# Nanobody Against a Staphylococcus GAF Domain-Containing Protein: Trials in Sequence

The target is a GAF domain-containing protein from Staphylococcus, possibly shown here as a single domain.

Target sequence: MNSVVATGYFNYQAALEEIREEEQFDFAAIALPEDDSHSAVIKWRHASGNLNNRYQLIVLRPGKGLAGLVIRTGSRMIIDDVNTVLSPNDKLSYPIVLSESLTAMVAIPLWHDNRVYGALLLGQRNGRPLPEGSEEIRINHRLGSFRDEIN

Starting nanobody (the binder): QVQLQESGGGLVQAGGSLRLSCAVSGSLSSKAALGWYRQAPGKQREFVASILGDGNTSYRDSVKGRFTISRDNAKNTVYLQMNSLKPEDTAVYYCNAEVLIDSEYFGFESYWGQGTQVTVSS

Every structure and every effect on binding below is computed by a structure prediction model: a plausible guess, not a laboratory measurement. Numbering simply runs along each chain as shown, not by an antibody scheme.

## Trial 1: A33->S with L34->M

Q: Both mutations sit in CDR1 of the binder. In the starting design, A33 packs against L57, a helix residue of the target, while L34 only grazes N53, in a target loop. What is the net effect on predicted binding when the starting design is altered to give the A33->S, L34->M variant?

A: A large net gain in predicted binding. S33 still packs on L57 and now also on N53. Its side chain hydrogen-bonds to N53 and Q56, and its backbone to N53. The binder's Y37 and N96 gain hydrogen bonds to N53 as well, while M34 still only grazes it. The likely reason is that a small hydroxyl suits this polar spot better than a methyl group, though this trial alone cannot separate the two mutations. The variant becomes the current lead, carrying S33 and M34 forward.

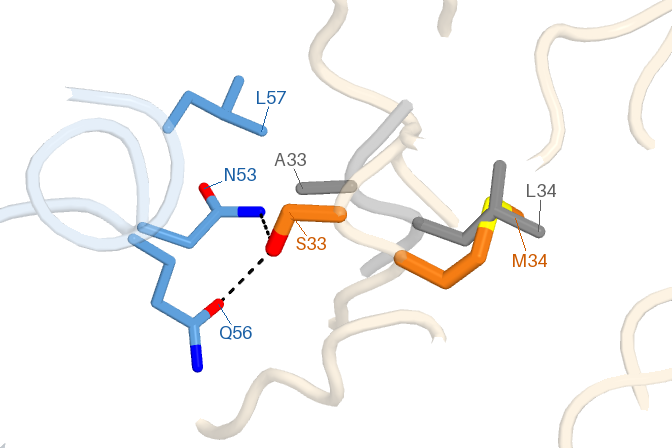
Close-up of A33->S and L34->M, with the old side chains in gray, the new ones in orange and target residues N53, Q56 and L57 in blue. Only one of the repeated predictions is pictured each time, with dashes for its possible hydrogen bonds; the text follows the consensus of the predictions, so the two can differ.

## Trial 2: G35->Y with S110->Y

Q: G35, in CDR1, lightly touches the target's N53. S110, in CDR3, hydrogen-bonds to the target's R54. Both become tyrosine. I'd welcome your opinion on whether G35->Y with S110->Y pushes the predicted affinity of the binder up or down.

A: Down, and by a wide margin. The model no longer settles on a confident way for the two proteins to meet, so there are no new contacts to read. Both mutations put a large aromatic ring where a very small residue had been, and crowding is a reasonable inference, but the trial doesn't say which tyrosine matters more. The current lead keeps G35 and S110.

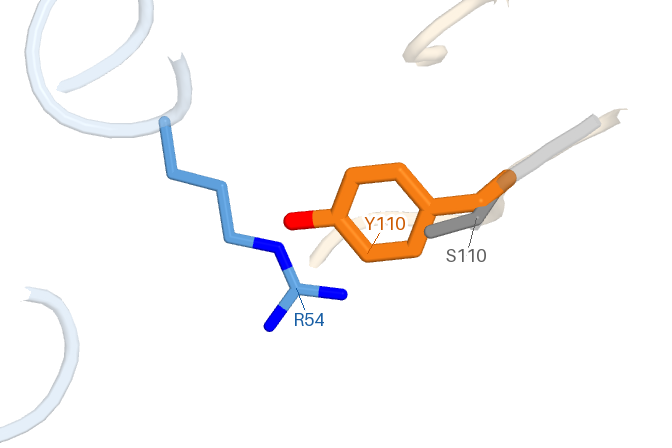
Close-up of S110->Y laid onto the earlier design's pose, with target residue R54.

## Trial 3: S33->G with E98->D

Q: S33 in CDR1 packs on the target's N53 and L57, and hydrogen-bonds to N53 and Q56. E98 in CDR3 packs on R54 and forms a salt bridge with it. Does the S33->G, E98->D variant retain less predicted affinity for the target than the current lead?

A: Yes, it is predicted to retain far less. The binding pose becomes uncertain, so the replacement contacts can't be described. Glycine has no side chain to offer N53 or Q56, and aspartate keeps the negative charge of E98 on a shorter side chain. Either change could plausibly weaken the interface, and this pairing leaves their shares unresolved. The current lead is unchanged.

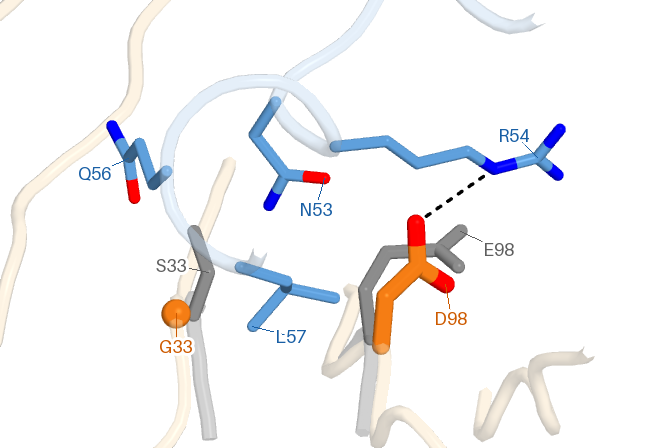
Close-up of S33->G and E98->D, with target residues N53, R54, Q56 and L57.

## Trial 4: S33->A with V99->T

Q: S33 has the same contacts as before: packing on N53 and L57, with hydrogen bonds to N53 and Q56. V99, in CDR3, just brushes L57 on the target. What's the verdict on S33->A with V99->T?

A: Unfavourable, with much weaker predicted binding. A33 still packs on N53 and L57, but its hydrogen bonds are gone, and so are those from the binder's Y37 and N96 to N53. T99 brushes L57 just as V99 did. The contact changes point towards the missing hydroxyl at position 33, although V99->T came along and can't be cleared. The current lead keeps S33 and V99.

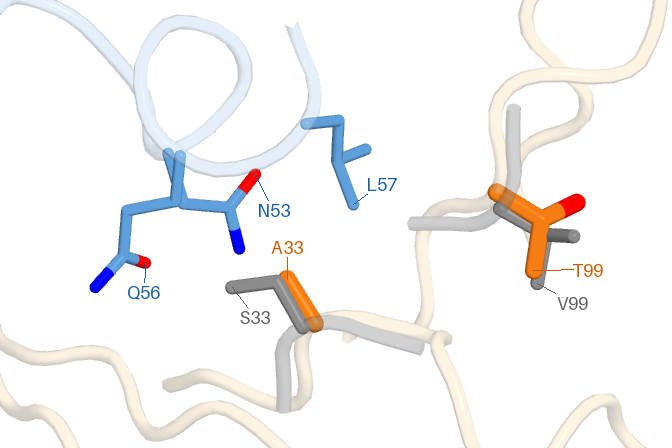
Close-up of S33->A and V99->T, with target residues N53, Q56 and L57.

## Trial 5: D54->P with F108->R

Q: D54, in CDR2, has no lasting contact with the target. F108, in CDR3, packs on the target's R54 and L57. What is the net effect on predicted binding when the current lead is altered to give the D54->P, F108->R variant?

A: A large net loss in predicted binding. No dependable pose emerges, so the new contacts are unknown. F108->R swaps an aromatic ring for a positive charge in a place that already faces the positive R54, which probably hurts. Proline can also stiffen a loop, so D54->P may contribute. The current lead retains D54 and F108.

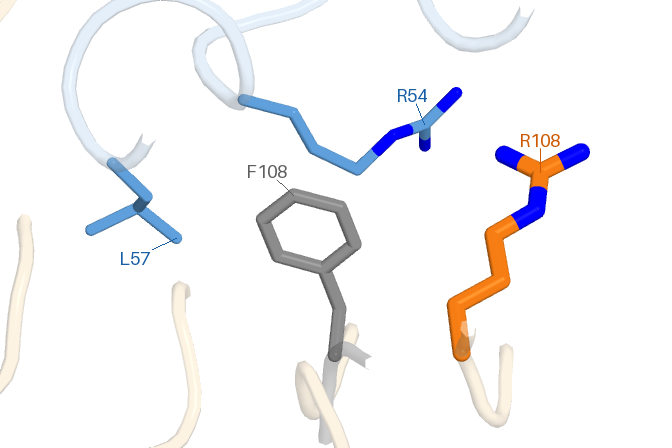
Close-up of F108->R, with target residues R54 and L57.

## Trial 6: S33->A with S58->N

Q: S33 makes its usual contacts with N53, Q56 and L57. S58, in CDR2, hydrogen-bonds to the target's N50 and packs on its Y55. I'd welcome your opinion on whether S33->A with S58->N pushes the predicted affinity up or down.

A: Down, strongly. A33 keeps only its packing on L57. N58 hydrogen-bonds to Y55 but no longer to N50, and its packing on Y55 is gone. Nearby, the binder's F47 loses its packing on L51 and N53, and the binder's D61 again lies close to the target's E17, a pair of like charges. Losing polar contacts at both mutated positions fits the result, without showing how much each one costs. The current lead stands, with both serines.

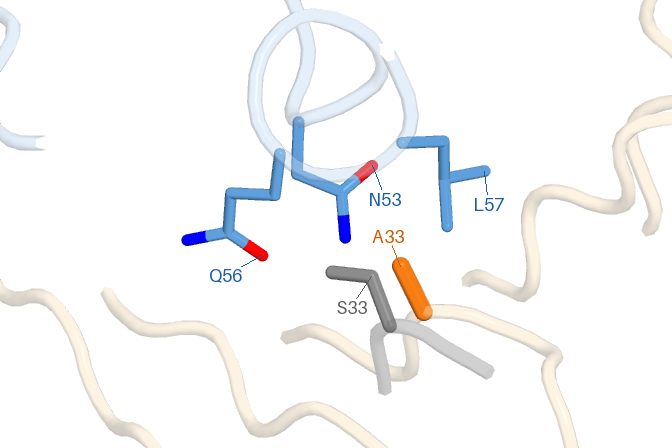
Close-up of S33->A, with target residues N53, Q56 and L57.

## Trial 7: K31->N with G55->D

Q: K31, in CDR1, barely reaches the target's L57. G55, in CDR2, has no lasting contact with the target. Does the K31->N, G55->D variant retain less predicted affinity than the current lead?

A: No, it is predicted to hold more, a clear gain. Neither new residue makes a notable contact: N31 still barely reaches L57, and D55 touches nothing steadily. The one visible gain is at the binder's N56, next to D55, whose side chain now hydrogen-bonds to the target's Q56. The contacts don't show how the mutations bring this about, or which of them matters. The variant becomes the current lead, adding N31 and D55 to S33 and M34.

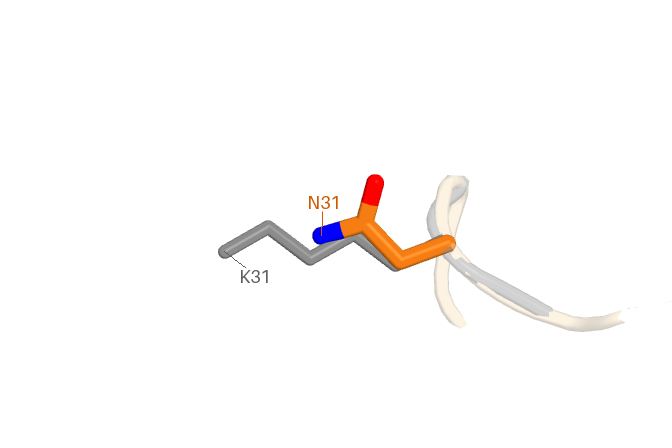
Close-up of K31->N, where no target residue is close enough to be drawn.

## Trial 8: N56->Y with V99->G

Q: N56, in CDR2, hydrogen-bonds to the target's Q56 through both its backbone and its side chain. V99, in CDR3, lightly touches L57. What's the verdict on N56->Y with V99->G?

A: Unfavourable, with weaker predicted binding; the drop is clear. Y56 keeps the backbone hydrogen bond to Q56, packs on the target's R45, Y55 and Q56, and hydrogen-bonds to the backbone of W44. What goes missing is the side-chain hydrogen bond to Q56. G99 touches L57 as faintly as V99 did. On contacts alone, tyrosine looks like a fair exchange, so they don't explain the loss; extra contact is not always extra predicted affinity. The current lead keeps N56 and V99.

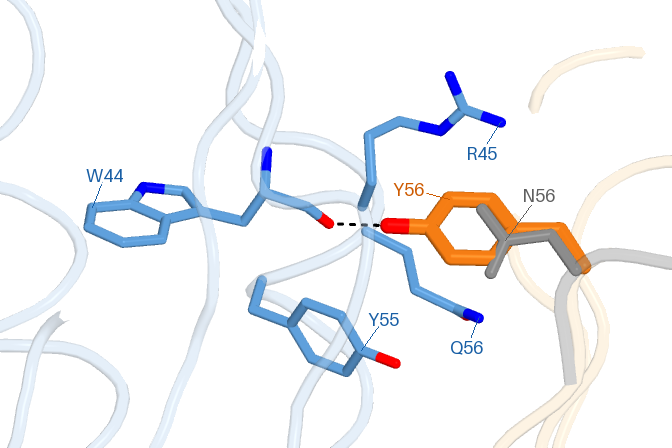
Close-up of N56->Y, with target residues W44, R45, Y55 and Q56.

## Trial 9: S33->A with Y105->N

Q: S33 again starts with its packing on N53 and L57 and its hydrogen bonds to N53 and Q56. Y105, in CDR3, makes no lasting contact with the target. What is the net effect on predicted binding when the current lead is altered to give the S33->A, Y105->N variant?

A: A large net loss in predicted binding. A33 still packs on N53 and L57 and keeps its backbone hydrogen bond to N53, but the side-chain hydrogen bonds to N53 and Q56 disappear. N105, like Y105, touches nothing steadily. The missing serine hydroxyl is a likely cause, though Y105 might support the loop from within the binder, so its replacement can't be ruled out. The current lead is unchanged.

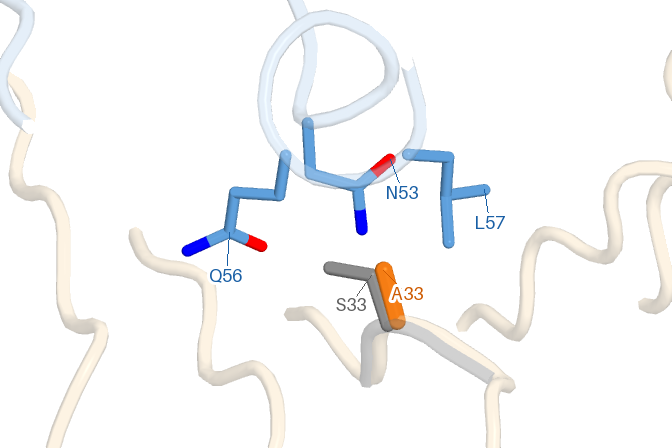
Close-up of S33->A, with target residues N53, Q56 and L57.

## Trial 10: L52->I with F108->M

Q: L52, in CDR2, packs on the target's Q56. F108, in CDR3, packs on R54 and L57. Both replacements are also hydrophobic. I'd welcome your opinion on whether L52->I with F108->M pushes the predicted affinity up or down.

A: Down, by a large amount. I52 still packs on Q56, and M108 still packs on R54 and L57. The recorded loss is elsewhere: the side chain of the binder's N56 no longer hydrogen-bonds to Q56. That seems a small change for so large a drop. Methionine lacks the aromatic ring of phenylalanine, which may matter at position 108, but the contacts don't settle it. The current lead keeps L52 and F108.

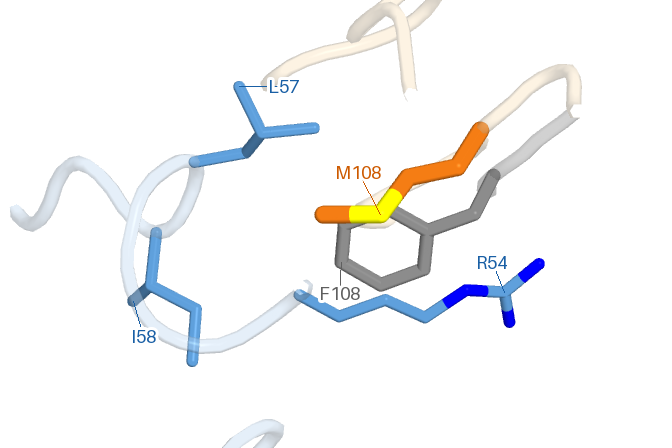
Close-up of F108->M, with target residues R54, L57 and I58.

## Trial 11: N31->W with G35->T

Q: Both positions are in CDR1. N31 barely reaches the target's L57, and G35 only grazes N53. Does the N31->W, G35->T variant retain less predicted affinity than the current lead?

A: Yes, it is predicted to retain far less. The model finds no pose it can trust, so no new contacts are available. Both mutations add bulk, and at position 35 even threonine, much smaller than the tyrosine of the earlier trial, accompanies a collapse. That hints at little spare room around G35, but the tryptophan could be equally responsible. The current lead keeps N31 and G35.

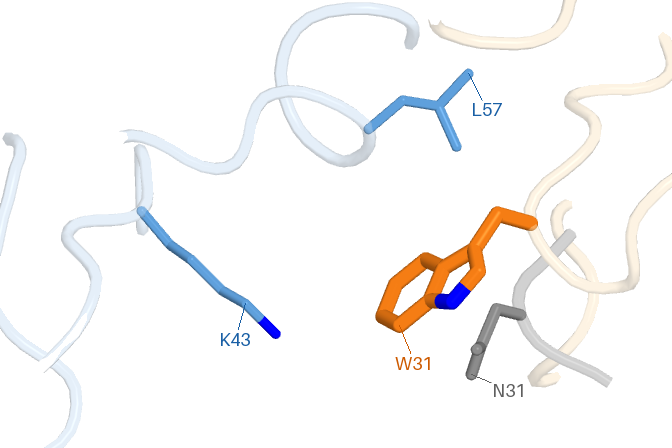
Close-up of N31->W, with target residues K43 and L57.

## Trial 12: L52->V with E98->K

Q: L52 packs on the target's Q56. E98 packs on N53 and R54 and forms a salt bridge with R54. What's the verdict on L52->V with E98->K?

A: Unfavourable, with much weaker predicted binding. The pose is lost to uncertainty, so nothing can be said of new contacts. E98->K replaces a negative charge with a positive one opposite the positive R54, turning attraction into probable repulsion. L52->V also trims a hydrophobic side chain, and its share is unknown. The current lead is unchanged.

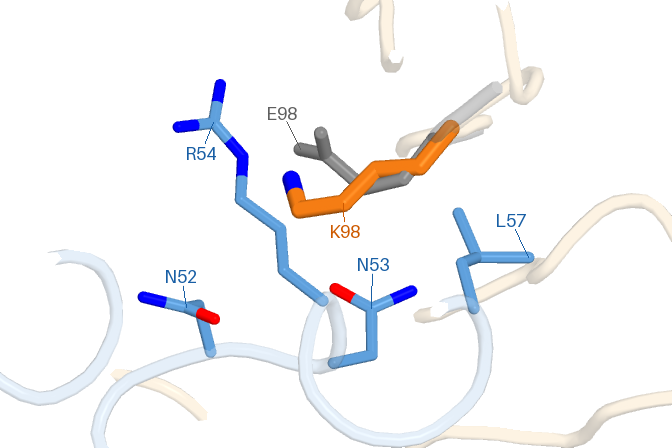
Close-up of E98->K laid onto the earlier design's pose, with target residues N52, N53, R54 and L57.

## Trial 13: E98->D with V99->T

Q: These are neighbours in CDR3. E98 packs on N53 and R54 and holds its salt bridge with R54, while V99 brushes L57. What is the net effect on predicted binding when the current lead is altered to give the E98->D, V99->T variant?

A: A large net loss in predicted binding. Once more the model offers no reliable pose. Aspartate has the right charge but is shorter than glutamate, so it may not serve R54 as well. V99->T remains a possible contributor. The current lead keeps both original residues.

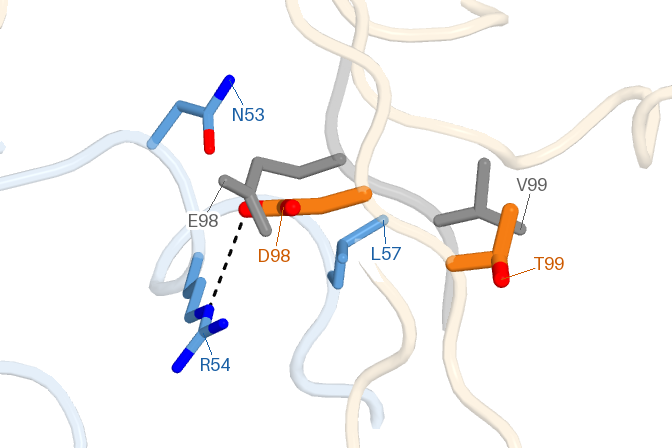
Close-up of E98->D and V99->T, with target residues N53, R54 and L57.

## Trial 14: S50->F with S58->T

Q: Both serines are in CDR2. S50 packs on the target's N53 and hydrogen-bonds to Q56. S58 hydrogen-bonds to N50 and packs on Y55. I'd welcome your opinion on whether S50->F with S58->T pushes the predicted affinity up or down.

A: Down, again by a wide margin. The arrangement of the two proteins becomes unclear, and with it any new contacts. Phenylalanine can't replace the hydrogen bond of S50 and is far larger, which makes it the likelier problem. Threonine keeps a hydroxyl and adds only a methyl group, yet it isn't shown to be harmless. The current lead keeps S50 and S58.

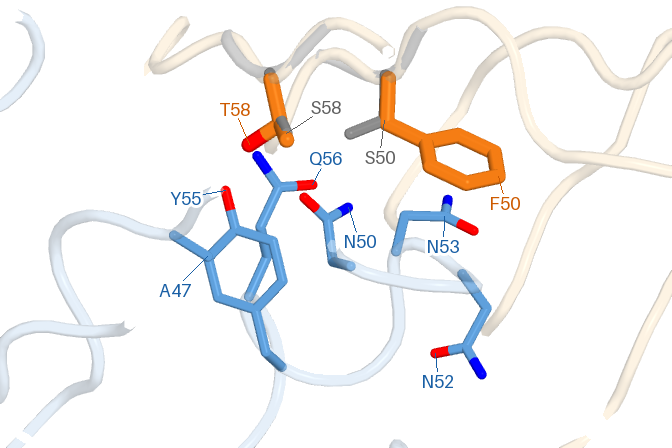
Close-up of S50->F and S58->T laid onto the earlier design's pose, with target residues A47, N50, N52, N53, Y55 and Q56.

## Trial 15: T57->A with N96->R

Q: T57, in CDR2, lightly touches the target's Y55 and Q56. N96, in CDR3, hydrogen-bonds to N53. Does the T57->A, N96->R variant retain less predicted affinity than the current lead?

A: Yes, it is predicted to retain far less. R96 loses the hydrogen bond to N53 and lies close to the target's R54, where two positive charges probably repel. A57 grazes only Q56. Elsewhere, the binder's S110 loses its hydrogen bond to R54, N56 loses its side-chain hydrogen bond to Q56, and F47 loses its packing on N53; E98 gains packing on L57. The charge clash is the plainest suspect, with T57->A a lesser unknown. The current lead stands.

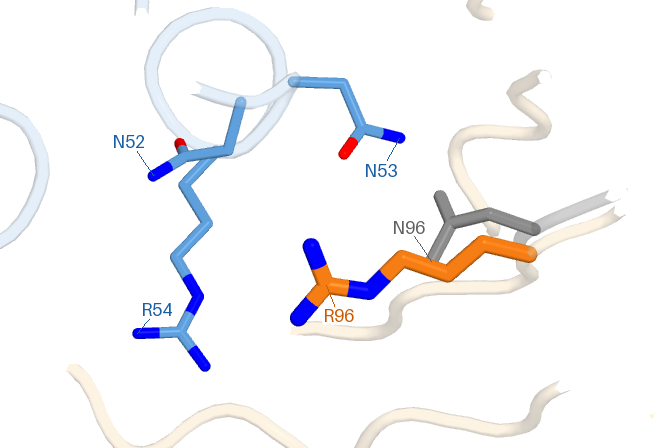
Close-up of N96->R, with target residues N52, N53 and R54.

## The best design

The overall best is the variant from the K31->N, G55->D trial. It differs from the starting design by A33->S, L34->M, K31->N and G55->D, and is predicted to bind far better.

Final nanobody: QVQLQESGGGLVQAGGSLRLSCAVSGSLSSNASMGWYRQAPGKQREFVASILGDDNTSYRDSVKGRFTISRDNAKNTVYLQMNSLKPEDTAVYYCNAEVLIDSEYFGFESYWGQGTQVTVSS

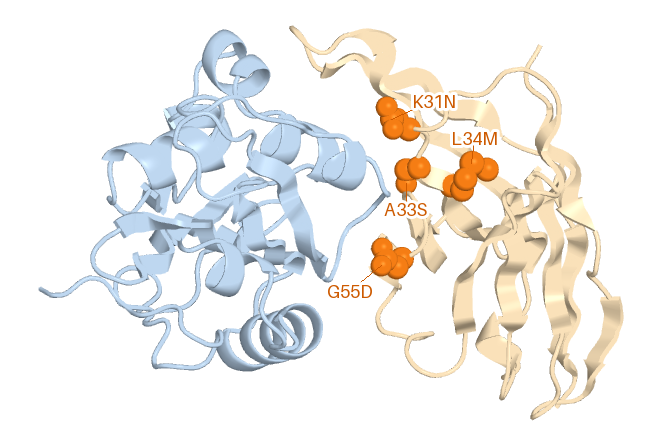
The whole final complex, with the target in pale blue, the binder in pale orange and the side chains that differ from the start as orange spheres.

## What this target wants from a binder

The predictions favor a binder that meets the target's polar stretch from N50 to Q56 with small, well-placed polar groups. Position 33 is the best supported case: serine arrives with a large gain, and alanine or glycine there always accompanies a large loss, though never as the only mutation. Serines at 50 and 58 and asparagines at 56 and 96 also supply hydrogen bonds, and none of the replacements tried there is favored.

R54 calls for negative charge and dislikes positive. Glutamate at 98 forms the salt bridge; neither the shorter aspartate nor the reversed charge of lysine is favored. Arginine at 96 or 108 also fares badly, always with a partner mutation.

Hydrophobic side chains complete the surface. F108 covers R54 and L57, and even methionine, which keeps those contacts, comes with a large predicted loss. L52 packs on Q56, and its close relatives isoleucine and valine appear only in losing pairs. F106 packs on I58, L60 and P95, and at the edge K64 and D61 pair with the target's E17 and R20; these three positions are untested, so their contacts are the only evidence.

The predictions advise against bulk at G35, and give no support for tyrosine at 110 or tryptophan at 31. They also show that contacts are an incomplete guide: N31 and D55 come with a gain while touching almost nothing, and Y56 gathers contacts in a variant that loses.